How does a small helical protein cover a surface that is partly oily and partly polar? This site on a universal stress protein from Bacteroidota mixes hydrophobic side chains with charged ones and accessible backbone groups. Burying the oily parts is favorable, but any polar group stripped of its water needs a new partner.

The target sequence is: MNYKRILIVTDDSPSSLKAARYGYDLAKQLDAKVALLGVLDRTMAEGNVDAGIFPEQALNDLKKNMKKFLEGVQKDYADDVDTEIFTPEGDVKEVCLQMAKEWDAQLIVAGTHGRKGLNRLLMGSMAEGILRDSEVPVFIVPIDGDAK

The starting design, a 76-residue minibinder, is: SELKRRFEKARQKLIDRFGPDVAGDLPPFAKLSEEDQKKVIELFRVVREILRESKDEDLREDAIAFYNQVMEGANQ

Co-folded model of the target and the binder:
């Protein structure tokens, strides 16, 4: 079984960065192509309409910043890995599962914001939902400490 | 239950192969043989079905705990 198409779900949180690093290390070792996914929550763009900033402009700025961040992740971790970058809007779980299907991902890598412990980790509801509902294997990268 | 039996079988295959401390002894996934990769993937599939279909909370907790142990070893 070959895992040549890996979807990595990330944002700028510490747990996401660890998941992205793991996902790129895996992709290098498997000689795989990567889809690097940063999902924009529309509430992140609901900003200062009263201050003259329109929601559309705020959203466009968020997309530019996320794309720039993801390009930096690729450059820092794996500039030699074939990567496609996606910054769609929506719910992280739903977008992740839909993108995995549309992009024909064979493996999903995501971080967790859940509690830490070797024997007692409760997955966050987002990570558990992805693991439960995915049609392909999911690697949820655990982290130690307070990387919420 | 059938899901419990499948989980125990998948877990035992990994324990038999890598020892009871899978988190400390499991090589990174990409460095596993194809046969050993299949064992890990089979575990993940069973855990997925437990999360989807099982109302047995103890089984769900056991499945998640062992899944996390495997992921800790695979992330080395």

Every structure and every effect on binding here is computed by a predictive model, and none is measured. Changes are always in the binder. Each mutant is made from the running best and compared with it, beginning with the starting design.

Q: Binder F44, in helix 2, rests on target F139, and binder N75, in helix 3, on target Y22. Briefly: F44A with N75S, and predicted binding?

A: Impairs it. The model cannot place the mutant with confidence. Both changes shrink a contacting side chain, and their effects cannot be separated here.

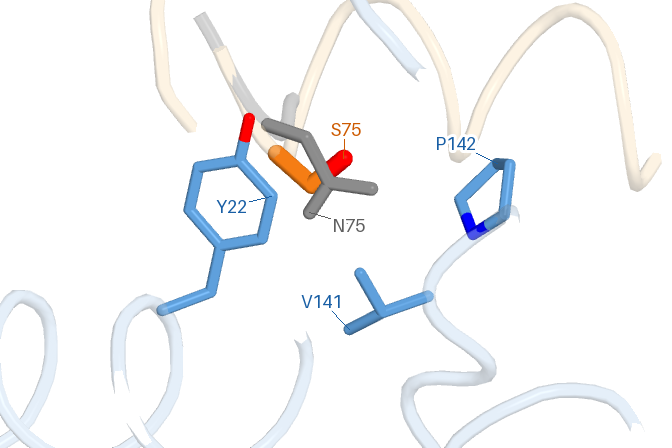
N75S near target Y22, V141 and P142, with the old side chain gray, the new one orange and target residues blue. Dashes in these pictures mark polar contacts in a single prediction; the discussion ignores those that don't recur across predictions.

Q: R48, in helix 2, lies against target R132 and hydrogen-bonds to the backbone of target S134. What does R48L do to the predicted strength of the complex?

A: Weakens it, and no reliable pose emerges. Leucine keeps some hydrocarbon surface but has no side-chain hydrogen-bond donor, which probably matters beside this stretch of backbone.

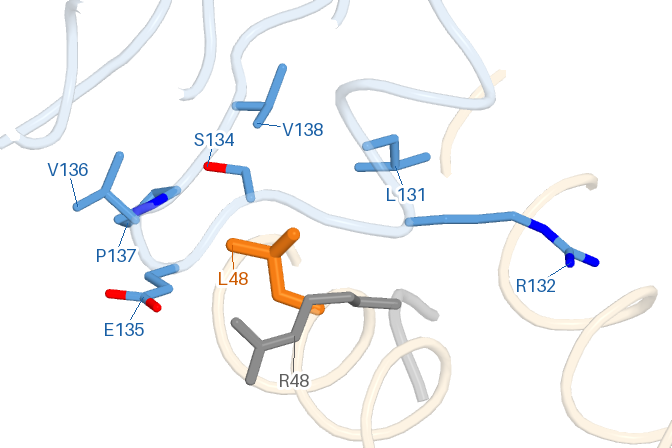
R48L beside the target segment from L131 to V138.

Q: Y67, in helix 3, contacts target M123, L131 and I140 and hydrogen-bonds to the backbone of target V138 and I140. What is the predicted binding consequence of Y67V?

A: Decline. The binder's position becomes uncertain. Valine is hydrophobic, but it lacks both the reach of the ring and the hydroxyl at its tip.

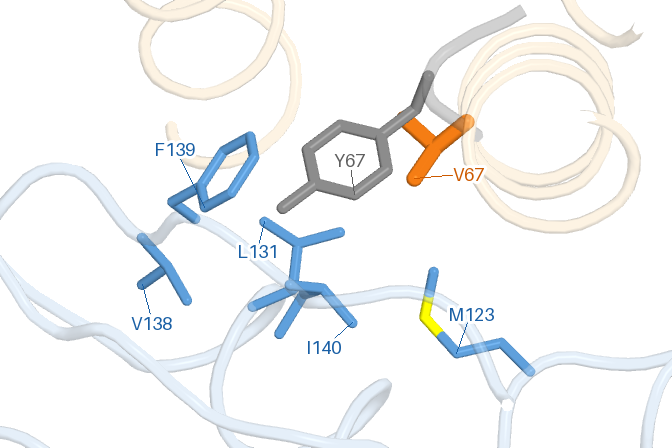
Y67V among target M123, L131, V138, F139 and I140.

Q: Y67R replaces that same tyrosine, while N75R replaces the asparagine on target Y22. Is this mutant predicted to be a stronger binder than the running best, or a weaker one?

A: A weaker one, with no dependable pose. Arginine can donate hydrogen bonds, but at position 67 it would bring charge among oily side chains. Either change could be responsible.

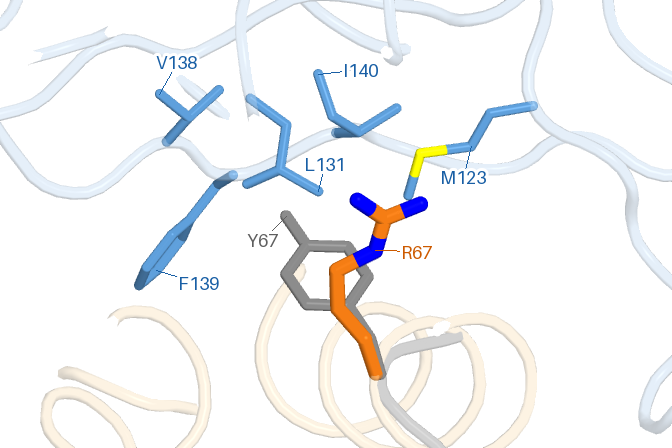
Y67R, laid onto the earlier design's pose, near target M123, L131, V138 and I140.

Q: Y67S puts serine where tyrosine meets the target's hydrophobic side chains and backbone. Tell me whether it affects predicted binding.

A: It seems to: binding weakens in the model, and the arrangement is again unresolved. A hydroxyl on a short side chain is apparently insufficient. The substitutions together suggest a need for tyrosine's combination of length, flat surface and polar tip.

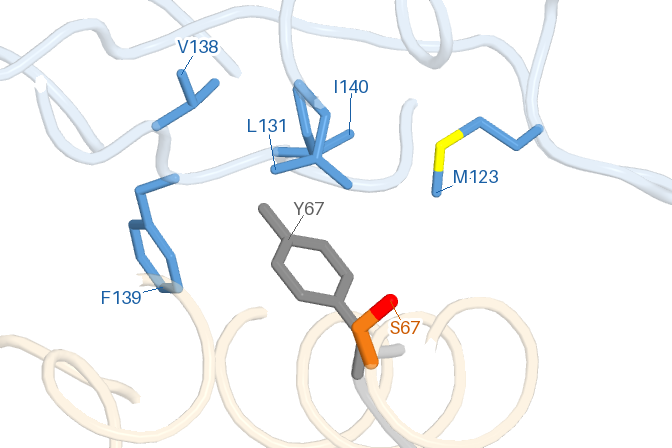
Y67S facing target M123, L131, V138 and I140.

Q: I41, in helix 2, sits against target Y3 and P137. Could you estimate whether I41T strengthens, weakens or preserves binding?

A: Weakens, by the computed estimate, with no trustworthy placement. Threonine is branched like isoleucine but smaller and more polar, so it probably covers these two rings less well.

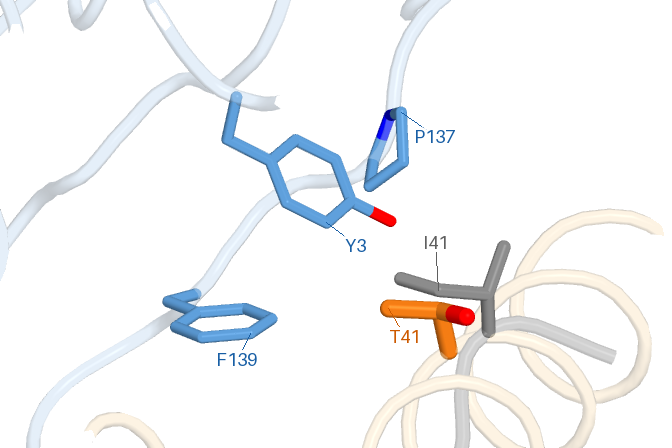
I41T near target Y3, P137 and F139.

Q: In helix 2, R45 only grazes target M1, while R48 engages target R132 and the S134 backbone. Briefly: R45Y with R48T, and predicted binding?

A: Impairs it. The model settles on no clear complex. Threonine is probably too short to replace arginine 48, which fits the leucine result, but R45Y may also contribute.

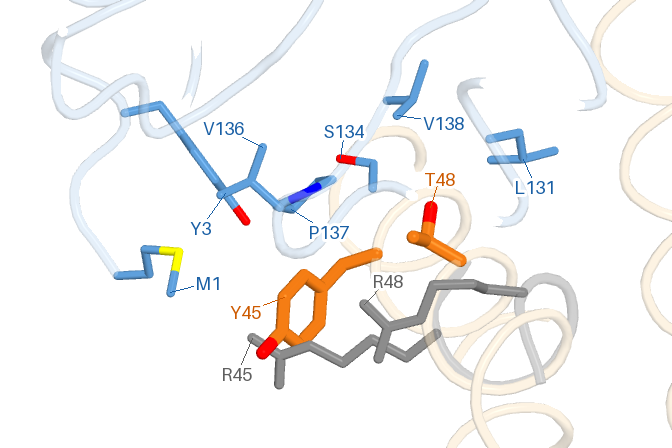
R48T and R45Y near target M1, Y3, S134 and P137.

Q: F44 leans on target F139, and A74, in helix 3, brushes target Y22. What do F44A and A74L together do to the predicted strength of the complex?

A: They weaken it, leaving the pose in doubt. Both mutants containing F44A have fared poorly, which casts suspicion on the missing ring without isolating it.

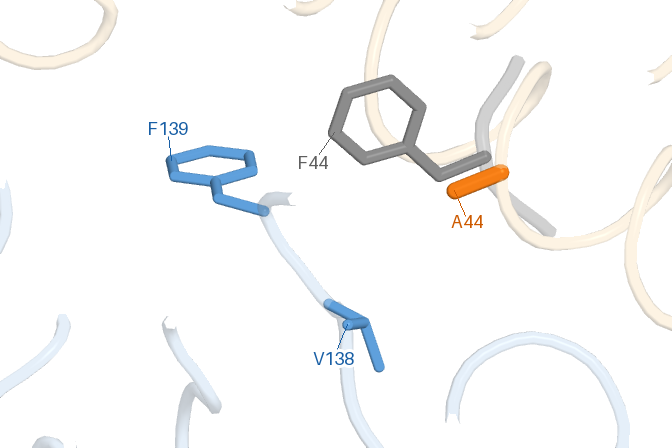
F44A beside target V138 and F139.

Q: N68, in helix 3, makes only slight contact with target M123. What is the predicted binding consequence of N68K?

A: Improvement, and a large one. K68 lies along target M123 and hydrogen-bonds to the backbone of target L121 and L122. Its hydrocarbon stem plausibly suits the methionine while its amino group reaches the loop's carbonyls. Elsewhere, binder I41 gains target F139, binder Y67 loses target M123, and binder M71 loses target P142. N68K is carried forward in the new running best.

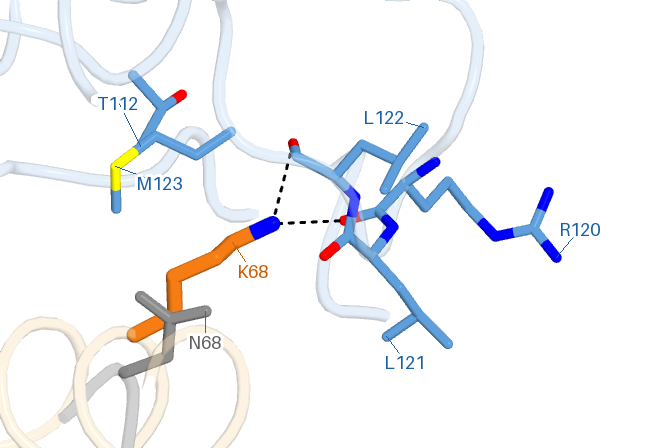
N68K at the target loop containing R120, L121, L122 and M123.

Q: In the running best, F44 nestles among target L131, V136, P137 and V138, and A74 still skims target Y22. With F44A and A74L on this background, is the predicted binder stronger or weaker?

A: Weaker. A44 holds no persistent target contact, L74 only skims Y22, and binder R52 loses its hydrogen bond to the target S134 backbone. The vacated hydrophobic patch is the likeliest cause, though the changes come as a pair.

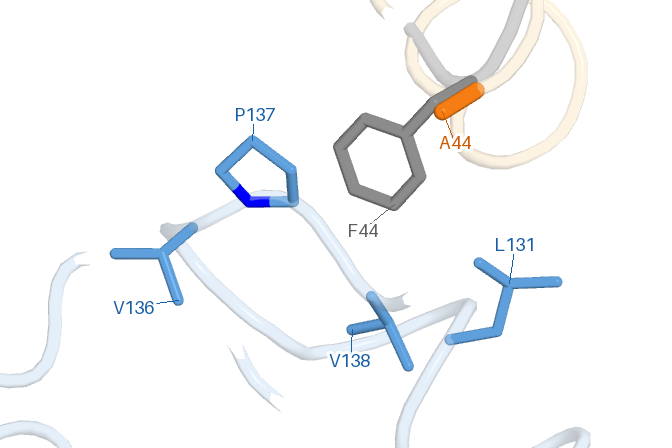
F44A facing target L131, V136, P137 and V138.

Q: A30, in a binder loop, touches target Q29 and L30, and A74 lies at the edge of target Y22. Tell me whether A30V with A74K affects predicted binding.

A: It seems to: modelled binding weakens sharply. V30 adds a contact with target L26, while K74 finds no lasting partner. Binder F29 loses target L26, binder I41 loses target F139, and binder R52 loses its bond to target S134. Valine may crowd its neighbor F29, but the lysine cannot be ruled out.

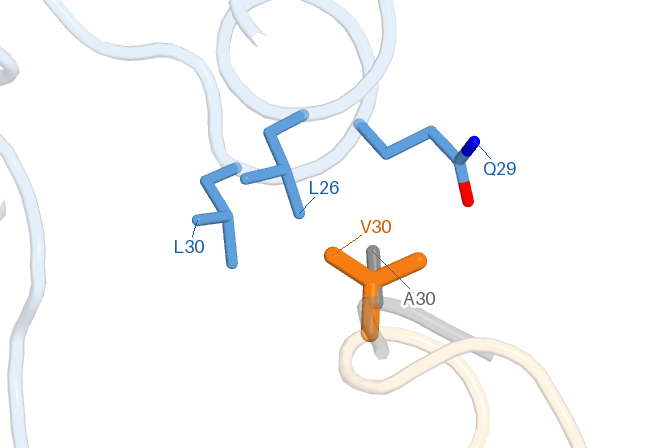
A30V against target L26, Q29 and L30.

Q: R45 now has no stable target contact, and A74 makes its glancing one with target Y22. Could you estimate whether R45L with A74L strengthens, weakens or preserves binding?

A: Strengthens, by the computed estimate. The contacts do not explain it: L45 has no regular partner, L74 still only brushes Y22, and binder I41 loses target F139. Neither change can be credited alone. Both join N68K in the new running best.

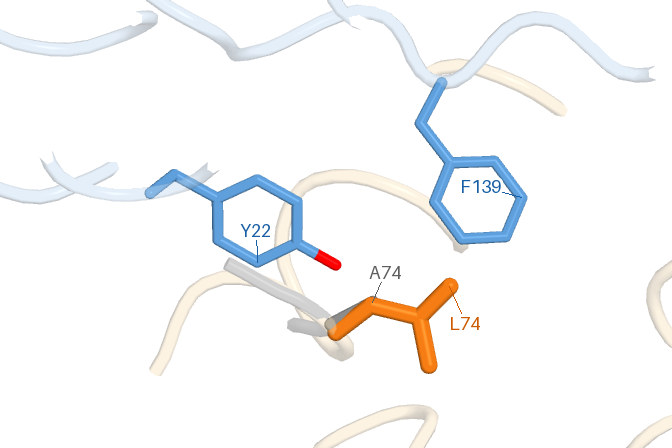
A74L near target Y22 and F139.

Q: In this running best, K68 hydrogen-bonds to the backbone of target L122. Briefly: the reversal K68N, and predicted binding?

A: Impairs it greatly. N68 also bonds to that backbone, so the bond alone cannot explain lysine's advantage. Binder Y67 gains contacts with target M123 and I140, including a backbone hydrogen bond to I140, while binder V40 loses target F139 and binder E72 loses target P142. Lysine's length or charge may let the whole binder seat differently.

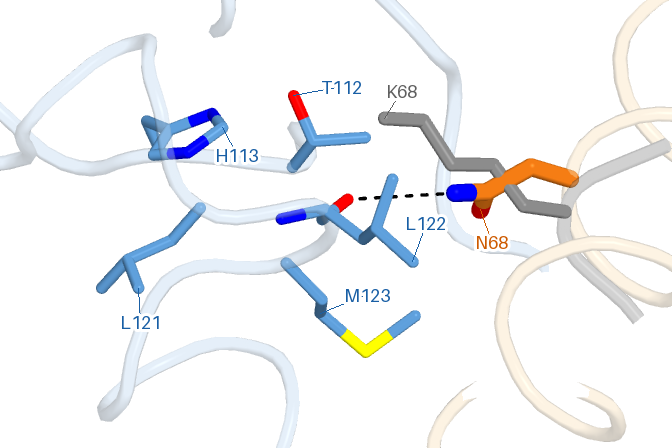
K68N near target L121, L122 and M123.

Q: N75 rests against target Y22. What does N75S, on its own, do to the predicted strength of the complex?

A: Weakens it. S75 still touches Y22, so no lost contact accounts for the result. The smaller side chain may simply cover less of the ring.

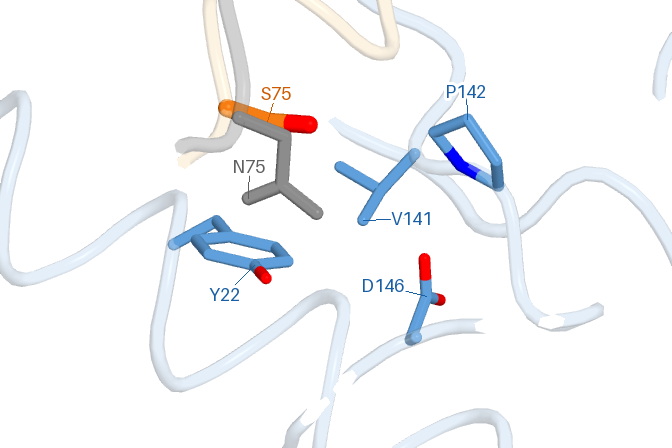
N75S near target Y22, V141, P142 and D146.

Q: K39, in helix 2, has no sustained contact with the target. What is the predicted binding consequence of K39L?

A: None, or nearly so. L39 also stays clear of the target, although binder K68 picks up packing against target L122. Added hydrophobicity presumably offers little with nothing to cover. The change is not kept.

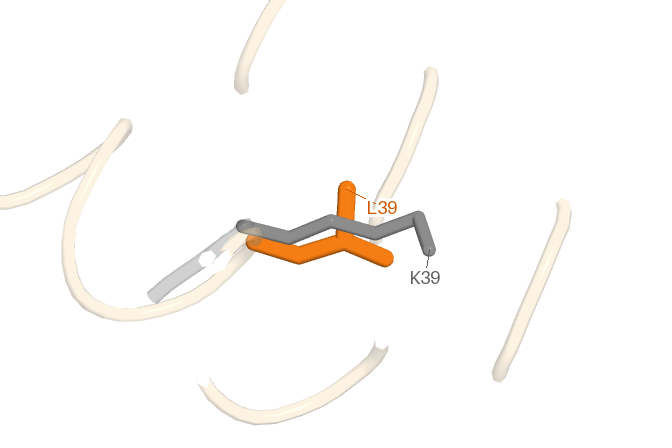
K39L, with no target residue close enough to be drawn.

Q: Neighboring K38 likewise has no regular target partner. Is K38A predicted to be a stronger binder than the running best, or a weaker one?

A: Neither; it is predicted to bind about equally. A38 stays off the target too. Binder Y67 and K68 gain contact with target I140, and K68 with target L122, without a clear benefit. The running best is unchanged.

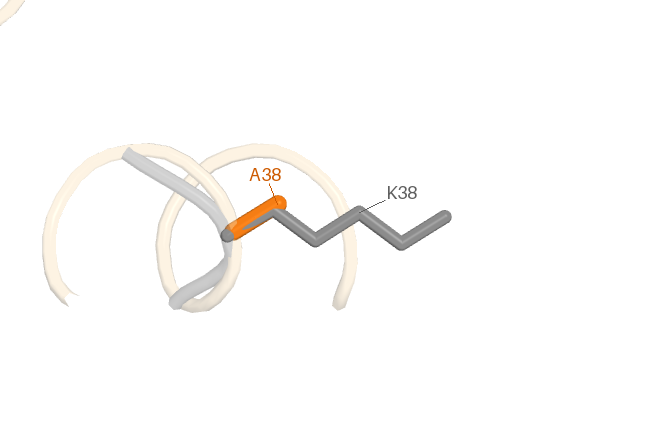
K38A, with no target residue near enough to show.

Q: F44 occupies the patch formed by target L131, V136, P137 and V138. Tell me whether F44M affects predicted binding.

A: It seems to: computed binding weakens substantially. M44 contacts target F139 instead of that patch. Binder V40 loses F139, while binder Y67 gains target M123 and I140. Methionine is oily but flexible, so this result and the alanine mutants suggest that the ring's bulk and shape matter.

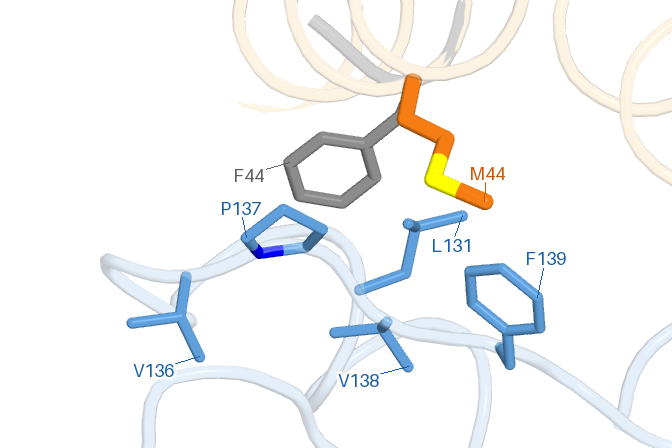
F44M among target L131, V136, P137, V138 and F139.

Q: I64, in helix 3, fits against target L122 and M123. Could you estimate whether I64Y strengthens, weakens or preserves binding?

A: Weakens, by the computed estimate, and by a wide margin. The model finds no convincing pose. Tyrosine may be too bulky or too polar for the space beside this loop.

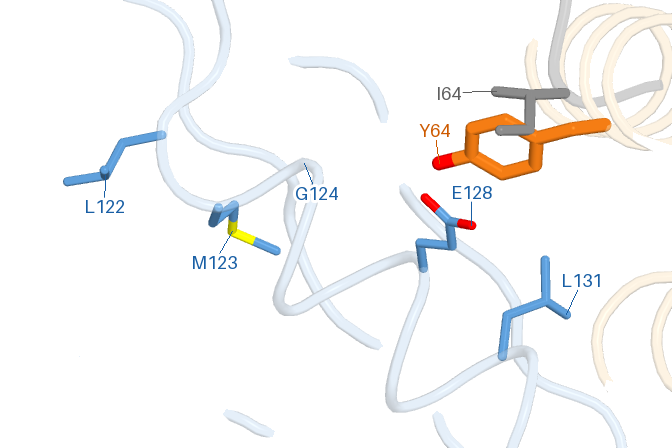
I64Y near target L122, M123, E128 and L131.

Q: F29, in the binder loop, bridges target Y3, L26 and F139. Briefly: F29I and predicted binding?

A: Impairs it severely. I29 keeps L26 and F139 but no longer reaches Y3. Binder V40 loses target F139 and binder R52 loses its bond to target S134, and a new hydrogen bond from the binder L74 backbone to target Y22 does not compensate. A broad ring probably spans these partners better than a branched side chain.

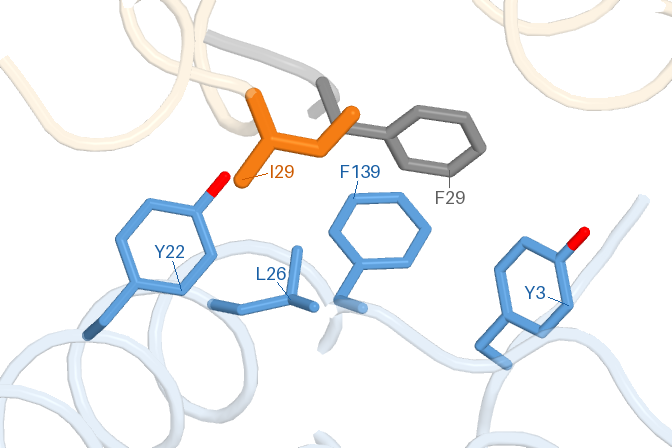
F29I among target Y3, Y22, L26 and F139.

The best design overall carries R45L, N68K and A74L. Its modelled interface is confident, and it is predicted to bind far better than the starting design.

Its sequence is: SELKRRFEKARQKLIDRFGPDVAGDLPPFAKLSEEDQKKVIELFLVVREILRESKDEDLREDAIAFYKQVMEGLNQ

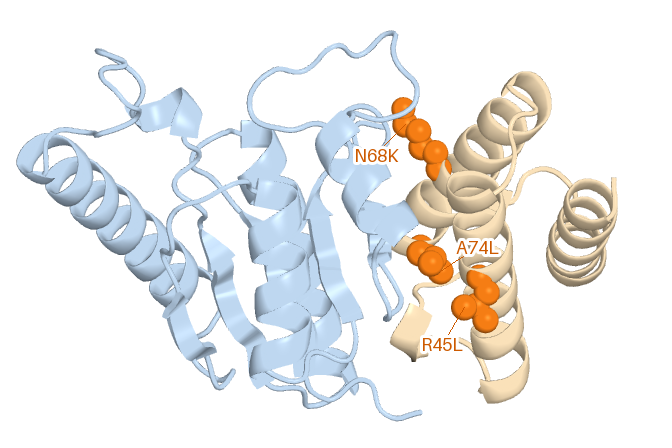
The whole final complex, with the target pale blue, the binder pale orange and the side chains that differ from the start as orange spheres.

For this target, the predictions favor hydrophobic side chains of the appropriate shape. Binder F29 spans target Y3, L26 and F139, and binder F44 covers target L131 and V136 through V138. Isoleucine suits binder position 41, against target Y3 and P137, and position 64, against target L122 and M123.

They also favor long side chains whose polar tips reach the target's backbone: binder R48 to S134, Y67 to V138 and K68 to L122. Lysine 68 is the clearest single gain, supported by both its introduction and its reversal. Asparagine is preferred to serine at binder position 75, and leucines 45 and 74 are favored as a pair, for reasons that remain unclear. Binder L51, R52 and M71 also line the interface, and binder R60 forms a salt bridge with target E128, but their importance is untested.

The predictions argue against trading the rings at binder positions 29, 44 and 67 for smaller or more flexible side chains, shortening 48 or 68, placing threonine at 41 or tyrosine at 64, or combining A30V with A74K. Changes at 38 and 39, away from the target, make little predicted difference.